# Designing a minibinder against MID1sc10

MID1sc10 is a synthetic protein. Its binding site is almost entirely helical, with aromatic and aliphatic side chains lying among histidines and charged residues. The binder is an 82-residue miniprotein with three helices.

Target sequence: GSGSPLAQQIKNTLTFIGQANAAGRMDEVRTLQQNLHPLWAEYFQQTEGSGGSPLAQQIQYGHVLIHQARAAGRMDEVRRLSENTLQLMKEYFQQSD

Starting binder: MESEEERRRRRKEKLKRQISNLANFLVTVAQSNPKLSEEEIRALVNYLKAIVDKLENGDPSEEELEEIKEEVIKLIERVVAR

A model of the two together, with the target as the first chain:
Amino acid sequence: GSGSPLAQQIKNTLTFIGQANAAGRMDEVRTLQQNLHPLWAEYFQQTEGSGGSPLAQQIQYGHVLIHQARAAGRMDEVRRLSENTLQLMKEYFQQSD
Amino acid sequence: MESEEERRRRRKEKLKRQISNLANFLVTVAQSNPKLSEEEIRALVNYLKAIVDKLENGDPSEEELEEIKEEVIKLIERVVAR
């Protein structure tokens, strides 16, 4: 198909996430999300890797903390963590390059 | 000394990396919001697939990349606020 094999892998994983979500298979959704993160990183060589800046590490932890808050049913925490993580991403983009 | 063409290429590469980071985060916040309907999640999945297609096959301009970045940020904000 058109695009790189990696791009096709990302699109397939997105399709599987949608299907698992529709079926309520949340453990599968979480597994597919874990698989998706390194694919996005490899696709555009993101700076989210270990050993990066403290800001990059905080952003990576934001994903984990959001999933943990969601699993605990703490939706006020999900919102707060999501807002904070987005702000960190905006700051990180301003600092890089 | 970096030419103007090289500066534009670097800016495009930087924007593609930023869009990729934001798209990954959009997936996280969307999957973590139980208020999103199945249809809304499907639309977001389709949107992200379209972004990958554009980045791979569309040869987007710097202006198009900036627009995509702003769109993804706004989508993240909408999902978070929902």
């Amino acid at each position: 198909g058109s695009g790189s094999p990696l791009a096709q892998q990302i699109k397939n994983t997105l399709t599987f996430i949608g299907q698992a979500n529709a079926a309520g298979r949340m453990d599968e959704v979480r597994t597919l999300q874990q698989n998706l993160h390194p694919l996005w990183a490899e696709y555009f060589q993101q700076t989210e890797g270990s050993g990066g800046s403290p800001l990059a590490q905080q952003i990576q932890y934001g994903h984990v903390l959001i999933h943990q808050a969601r699993a605990a049913g703490r939706m006020d925490e999900v919102r707060r963590l999501s807002e904070n993580t987005l702000q960190l991403m905006k700051e990180y983009f301003q600092q890089s390059d | 000394m970096e030419s103007e063409e090289e500066r534009r290429r670097r800016r495009k590469e930087k924007l593609k990396r930023q869009i990729s980071n934001l798209a990954n985060f959009l997936v996280t916040v969307a999957q973590s919001n139980p208020k999103l309907s199945e249809e809304e999640i499907r639309a977001l999945v389709n949107y992200l697939k379209a972004i990958v297609d554009k980045l791979e096959n569309g040869d987007p301009s710097e202006e198009e990349l900036e627009e995509i970045k702003e769109e993804v940020i706004k989508l993240i904000e909408r999902v978070v606020a929902r």

All structures and binding outcomes here come from computation, not measurement. Swaps are always in the binder, and each round is made on, and compared with, the current lead.

## Helix 1 and its neighbors

Round 1 is R17→K + T28→S, and the predicted consequence for complex formation is a large loss. On helix 1, T28 hydrogen-bonds to target H63 and rests against both H63 and I66. Serine gives up these contacts and makes a backbone hydrogen bond to target R70, so threonine's methyl group may help fill this spot. Position 17 also changes partners, from grazing target F44 to lying against E48.

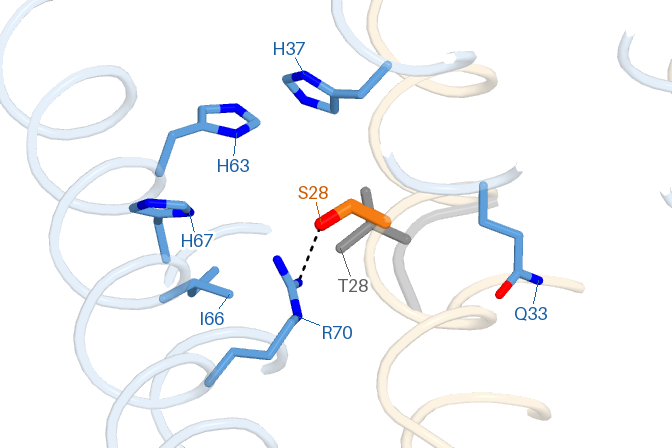
T28→S near target H63, I66 and R70, with the old side chain gray, the new one orange and target residues blue. Dashes in these pictures mark polar contacts in a single prediction; the description keeps to bonds found in a majority of the models.

In round 2, K16→W + V52→Y, predicted recognition of the target is poorer. Position 16 moves from target F44 to Y43. On helix 2, valine touches target A7, K11 and W40, while the larger tyrosine meets L14 and W40 and hydrogen-bonds to the latter. Binder N24 loses its hydrogen bond to target H37. Either bulky ring could be responsible.

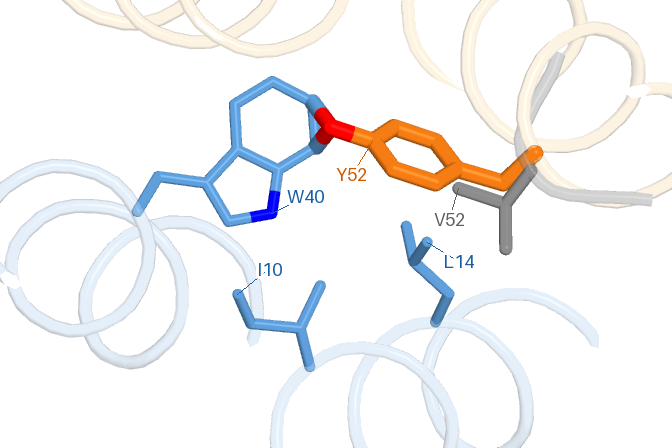
V52→Y with target I10, L14 and W40, the old binder laid onto the new pose.

Round 3's variant, V29→A + A81→E, is predicted to bind far less well than the current lead. V29 and A81, the latter on helix 3, only brush target S82 and R79 respectively. The variant has no reliable docked structure, and such marginal contacts do not explain the loss.

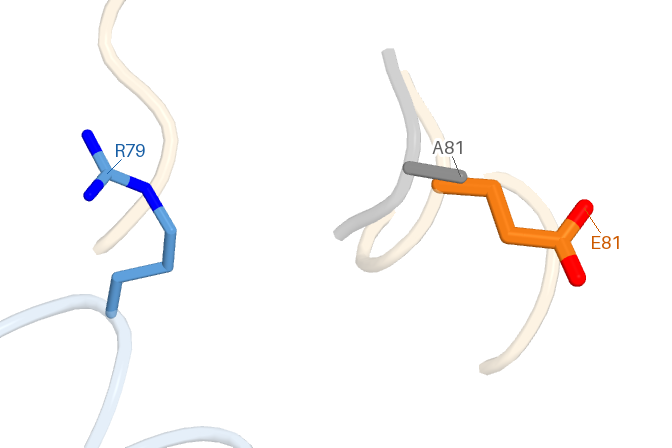
A81→E with target R79.

Round 4 brings S32→L + V80→E, and predicted affinity drops sharply. S32, at the end of helix 1, lies against target R70 and forms a backbone hydrogen bond with it. V80, on helix 3, sits against target R79, S82 and E83. The variant cannot be placed with confidence. Leucine may crowd R70, or the new glutamate may repel E83.

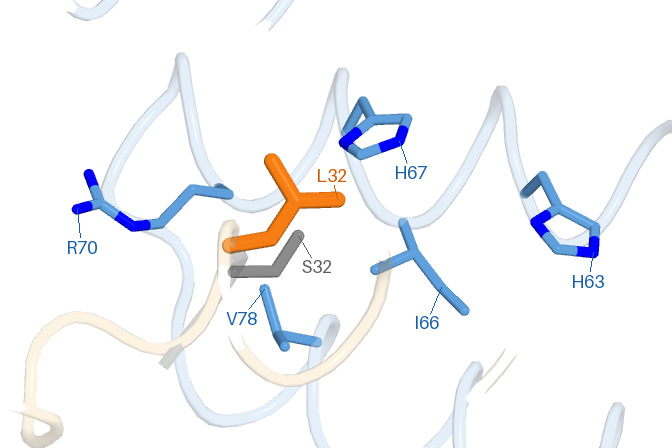
S32→L near target H67 and R70, the variant laid onto the earlier design's pose.

## Around target W40 and L14

Carrying N24→H + K49→M in round 5, the binder is improved in predicted binding. N24 hydrogen-bonds to target H37 and touches H37 and W40, whereas histidine lies against W40, A41 and H63. On helix 2, methionine drops lysine's hydrogen bond to target T15, keeps L14 and adds K11. A ring beside tryptophan and an uncharged chain beside leucine and lysine both plausibly fit better. The pair is carried forward as the current lead.

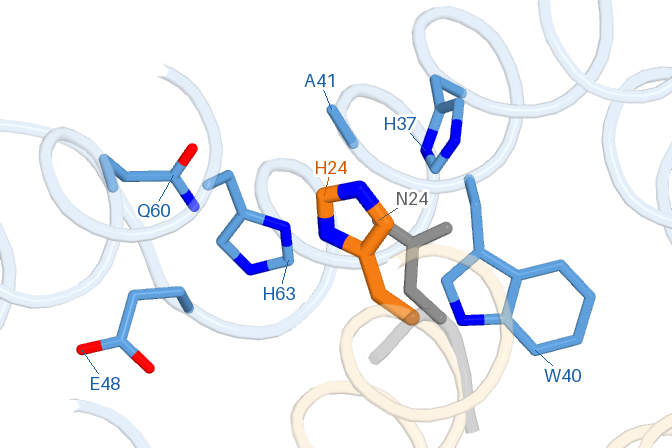
N24→H with target H37, W40, A41 and H63.

For round 6, V27→E + D53→S, the predicted binding outlook is strongly negative. V27 rests on target L36 and H37. Glutamate hydrogen-bonds to target Q33 but brings a charge up against the nonpolar L14, I17 and L36, which is probably costly. Serine also removes D53's salt bridge to target K11, and the binder shifts.

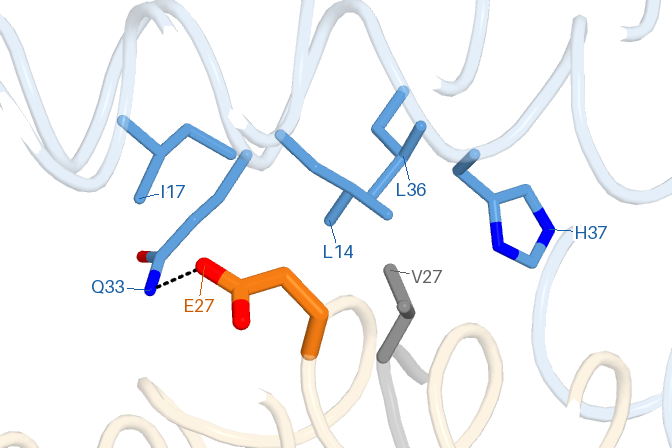
V27→E with target L14, I17, Q33, L36 and H37.

Round 7, L22→S + L48→D, gives a predicted loss in complex formation. L22 covers target M89 and F93, while serine reaches only F93. L48 leans on target L14, while aspartate merely grazes Q33 in an altered pose. Both swaps remove hydrophobic surface, which likely weakens the interface and perhaps the binder's own core.

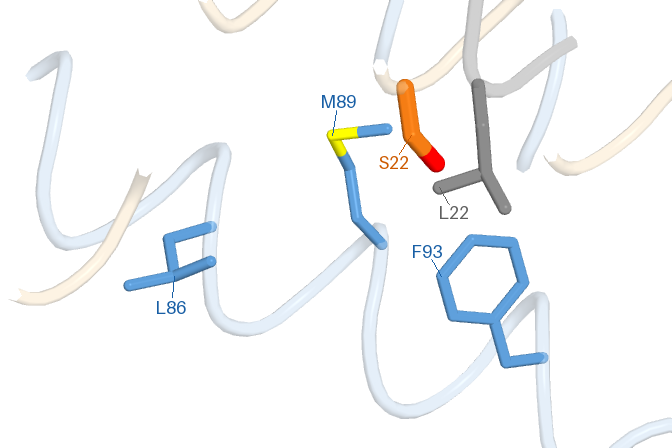
L22→S with target L86, M89 and F93.

With S20→V + H24→L in round 8, modelled recognition is poorer. Valine keeps serine's contact with target Y43 but not the backbone hydrogen bond to W40. Leucine stays on target W40, trading A41 and H63 for I10 and L36 as the binder moves. Extra hydrophobicity alone does not seem to suit this stretch.

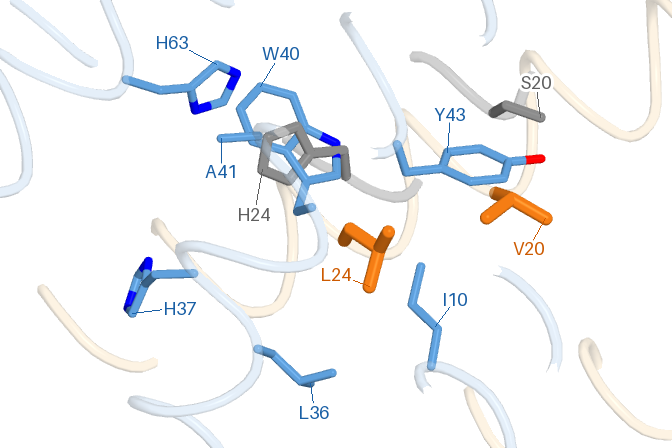
H24→L and S20→V with target I10, L36, W40, Y43 and H63.

## The F25 pocket and helices 2 and 3

Round 9's variant, F25→Y + Q31→M, falls far short of the current lead in predicted binding. F25 nestles among target H63, I66, S82, T85, L86 and M89. Tyrosine keeps most of these and hydrogen-bonds to the S82 backbone, though its hydroxyl may be awkward in so enclosed a pocket. Methionine retains Q31's contact with target Q33 but loses Q34 and a hydrogen bond to H37, so either swap could be the cause.

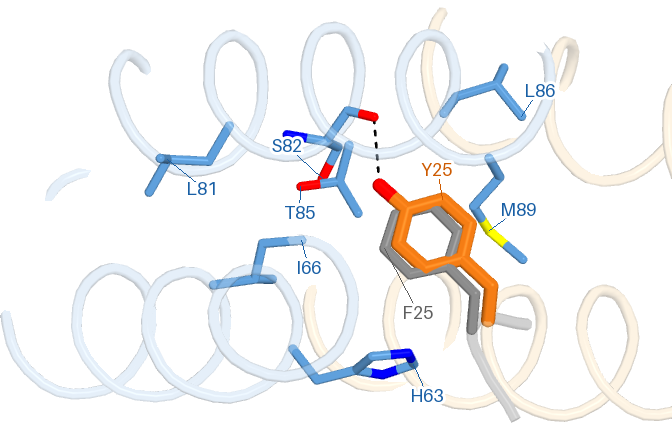
F25→Y with target H63, I66, S82, T85, L86 and M89.

Round 10 tries E38→N + A81→V, and predicted affinity is about the same. On helix 2, asparagine keeps glutamate's contact and backbone hydrogen bond with target N21, suggesting that the charge matters little here. Valine sits more fully against target R79 than alanine does, without evident benefit. Neither swap is kept.

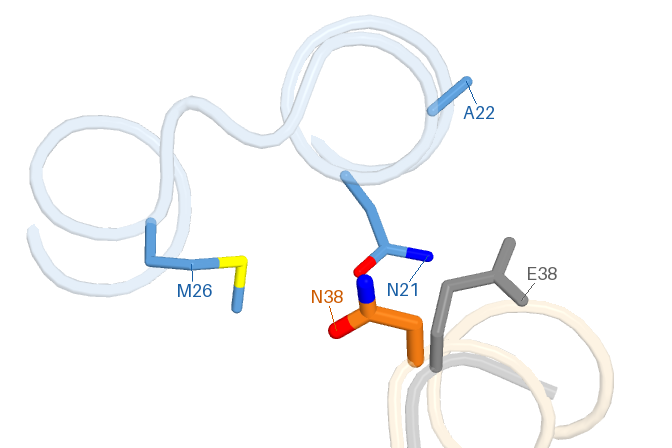
E38→N with target N21, A22 and M26.

Carrying L48→I + E77→R in round 11, the binder is impaired in predicted binding. On helix 3, E77 touches target L86 and forms a salt bridge with K90. Arginine instead sets a positive charge beside that lysine, a likely source of repulsion. Isoleucine also loses L48's contact with target L14.

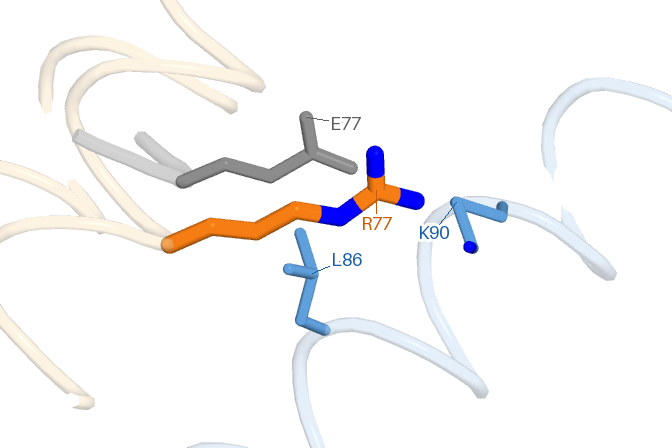
E77→R with target L86 and K90.

For round 12, R42→K + V52→Y, the predicted binding outlook is positive. R42 only skims target N21, while K42 makes a backbone hydrogen bond to it and lies against M26. Tyrosine exchanges valine's contacts with target A7, K11 and W40 for L14. Elsewhere, binder R11 and R17 gain salt bridges to target D97 and E48, which may contribute. V52→Y also appears in round 2's predicted loss, so its value may depend on the accompanying swaps. This variant becomes the current lead.

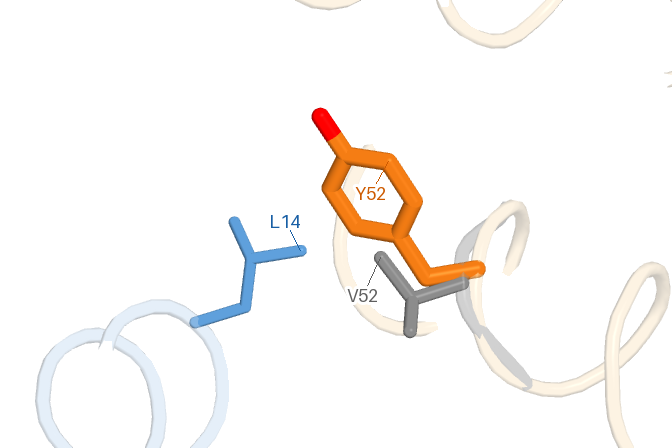
V52→Y with target L14, the old binder laid onto the new pose.

## Target F93 and the rim of the site

Round 13, Q18→S + E38→R, gives a large predicted loss in complex formation. Q18 rests on target F93, and serine touches both Y92 and F93 in a displaced pose. E38 lies against target M26, whereas arginine only brushes N21, G24 and M26. Binder T28 and P34 lose target H63 and M75, so the damage may come from the overall displacement.

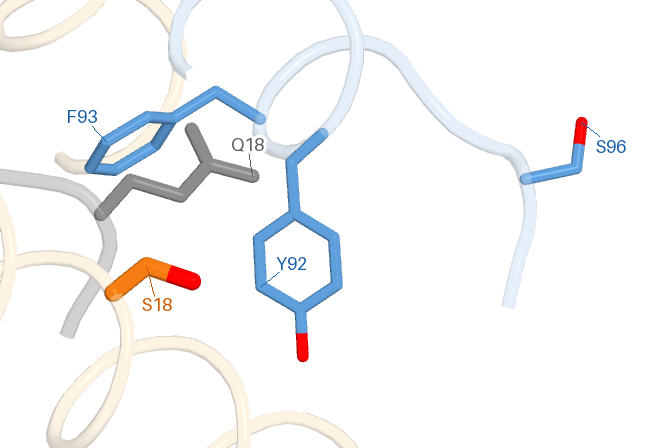
Q18→S with target Y92, F93 and S96.

In round 14, S20→L + V80→L, predicted recognition is poorer. Leucine at 20 settles onto target W40, which serine hardly reaches. Leucine at 80 keeps target S82 and E83 but loses R79. Binder R11 loses its salt bridge to target D97, and T28 leaves H63. The added bulk may disturb how the helices sit.

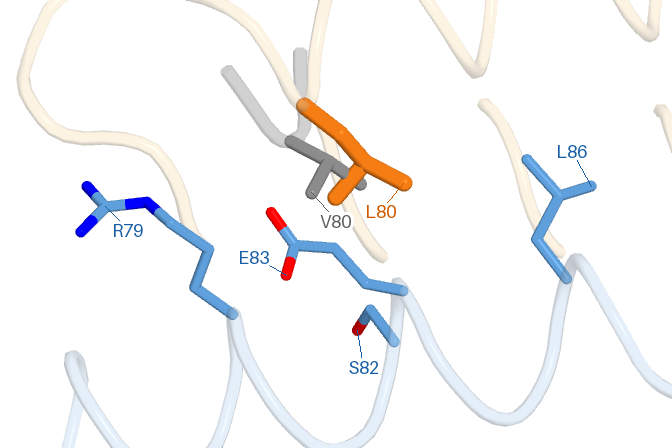
V80→L with target R79, S82, E83 and L86.

Round 15's variant, Q18→K + E39→S, is predicted to trail the current lead by a wide margin. No dependable complex emerges. E39 has no persistent target contact, which makes a new charge beside target F93 at position 18 a suspect, although both swaps make the binder more positive.

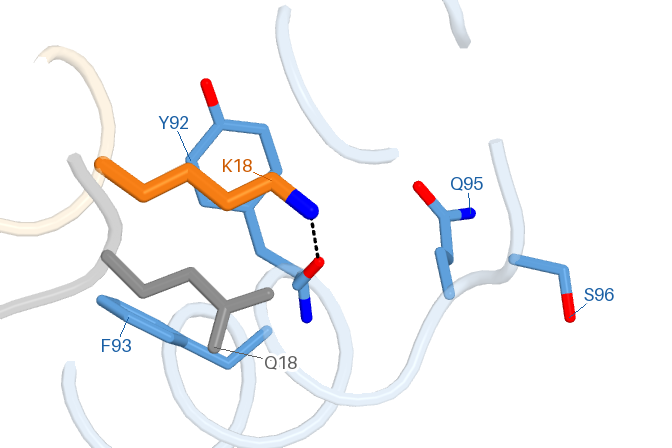
Q18→K with target Y92, F93, Q95 and S96.

Round 16 is Q31→E + N33→D, and predicted affinity falls steeply. Q31 hydrogen-bonds to the backbone of target R30 and touches Q33, while glutamate only rests against R30. Binder N33, in a loop, has no lasting partner, and aspartate just grazes target R79 and S82. The binder shifts, with S32 and P34 leaving target R70 and M75. Nearby arginines apparently do not guarantee that acids will help.

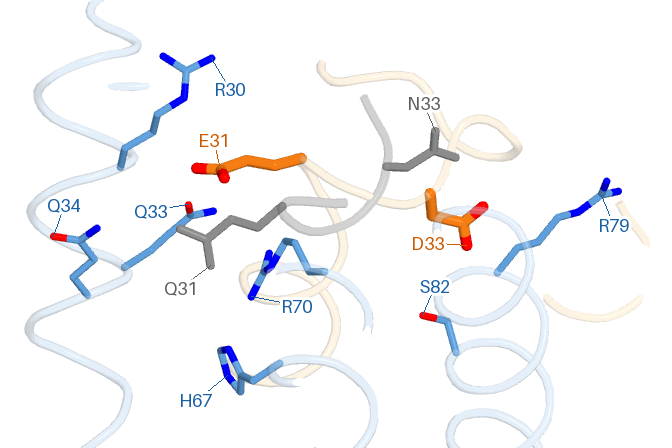
Q31→E and N33→D with target R30, Q33, R79 and S82.

## What the target favors

The best design is round 12's, carrying N24→H + K49→M + R42→K + V52→Y. It is predicted to bind far better than the starting binder, with a confidently modelled interface.

Final binder: MESEEERRRRRKEKLKRQISNLAHFLVTVAQSNPKLSEEEIKALVNYLMAIYDKLENGDPSEEELEEIKEEVIKLIERVVAR

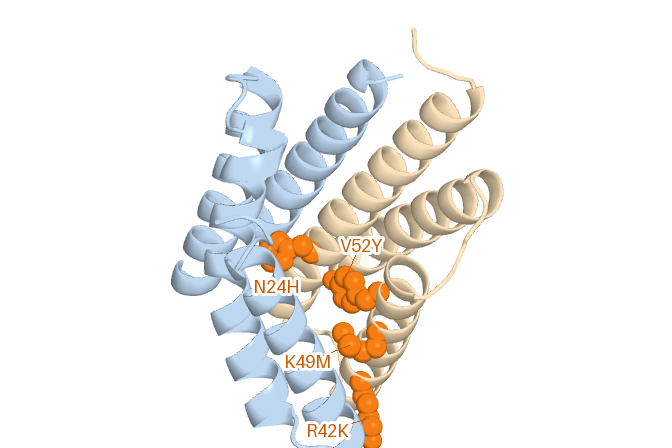
The final complex, target pale blue and binder pale orange, with side chains that differ from the start as orange spheres.

Because swaps come in pairs, preferences at single positions are inferences. The predictions favor a helix 1 with phenylalanine at 25 in the pocket around target I66, L86 and M89, and leucine at 22 over target M89 and F93. Around these, they favor histidine at 24 beside target W40, threonine at 28 against target H63, valine at 27, neutral glutamines at 18 and 31, and small serines at 20 and 32.

On helix 2, they favor methionine at 49 and, alongside lysine at 42, tyrosine at 52, both covering target L14, with leucine kept at 48. On helix 3, they favor an acid at 77 facing target K90 and a compact valine at 80. Binder R11 and R17 add salt bridges to target D97 and E48.

The predictions argue against charges on nonpolar patches, like charges side by side, stripping away the leucines, and extra bulk at 20 or 80. A new hydrogen bond or contact is not enough on its own, as several variants gain one and are still predicted to bind less well.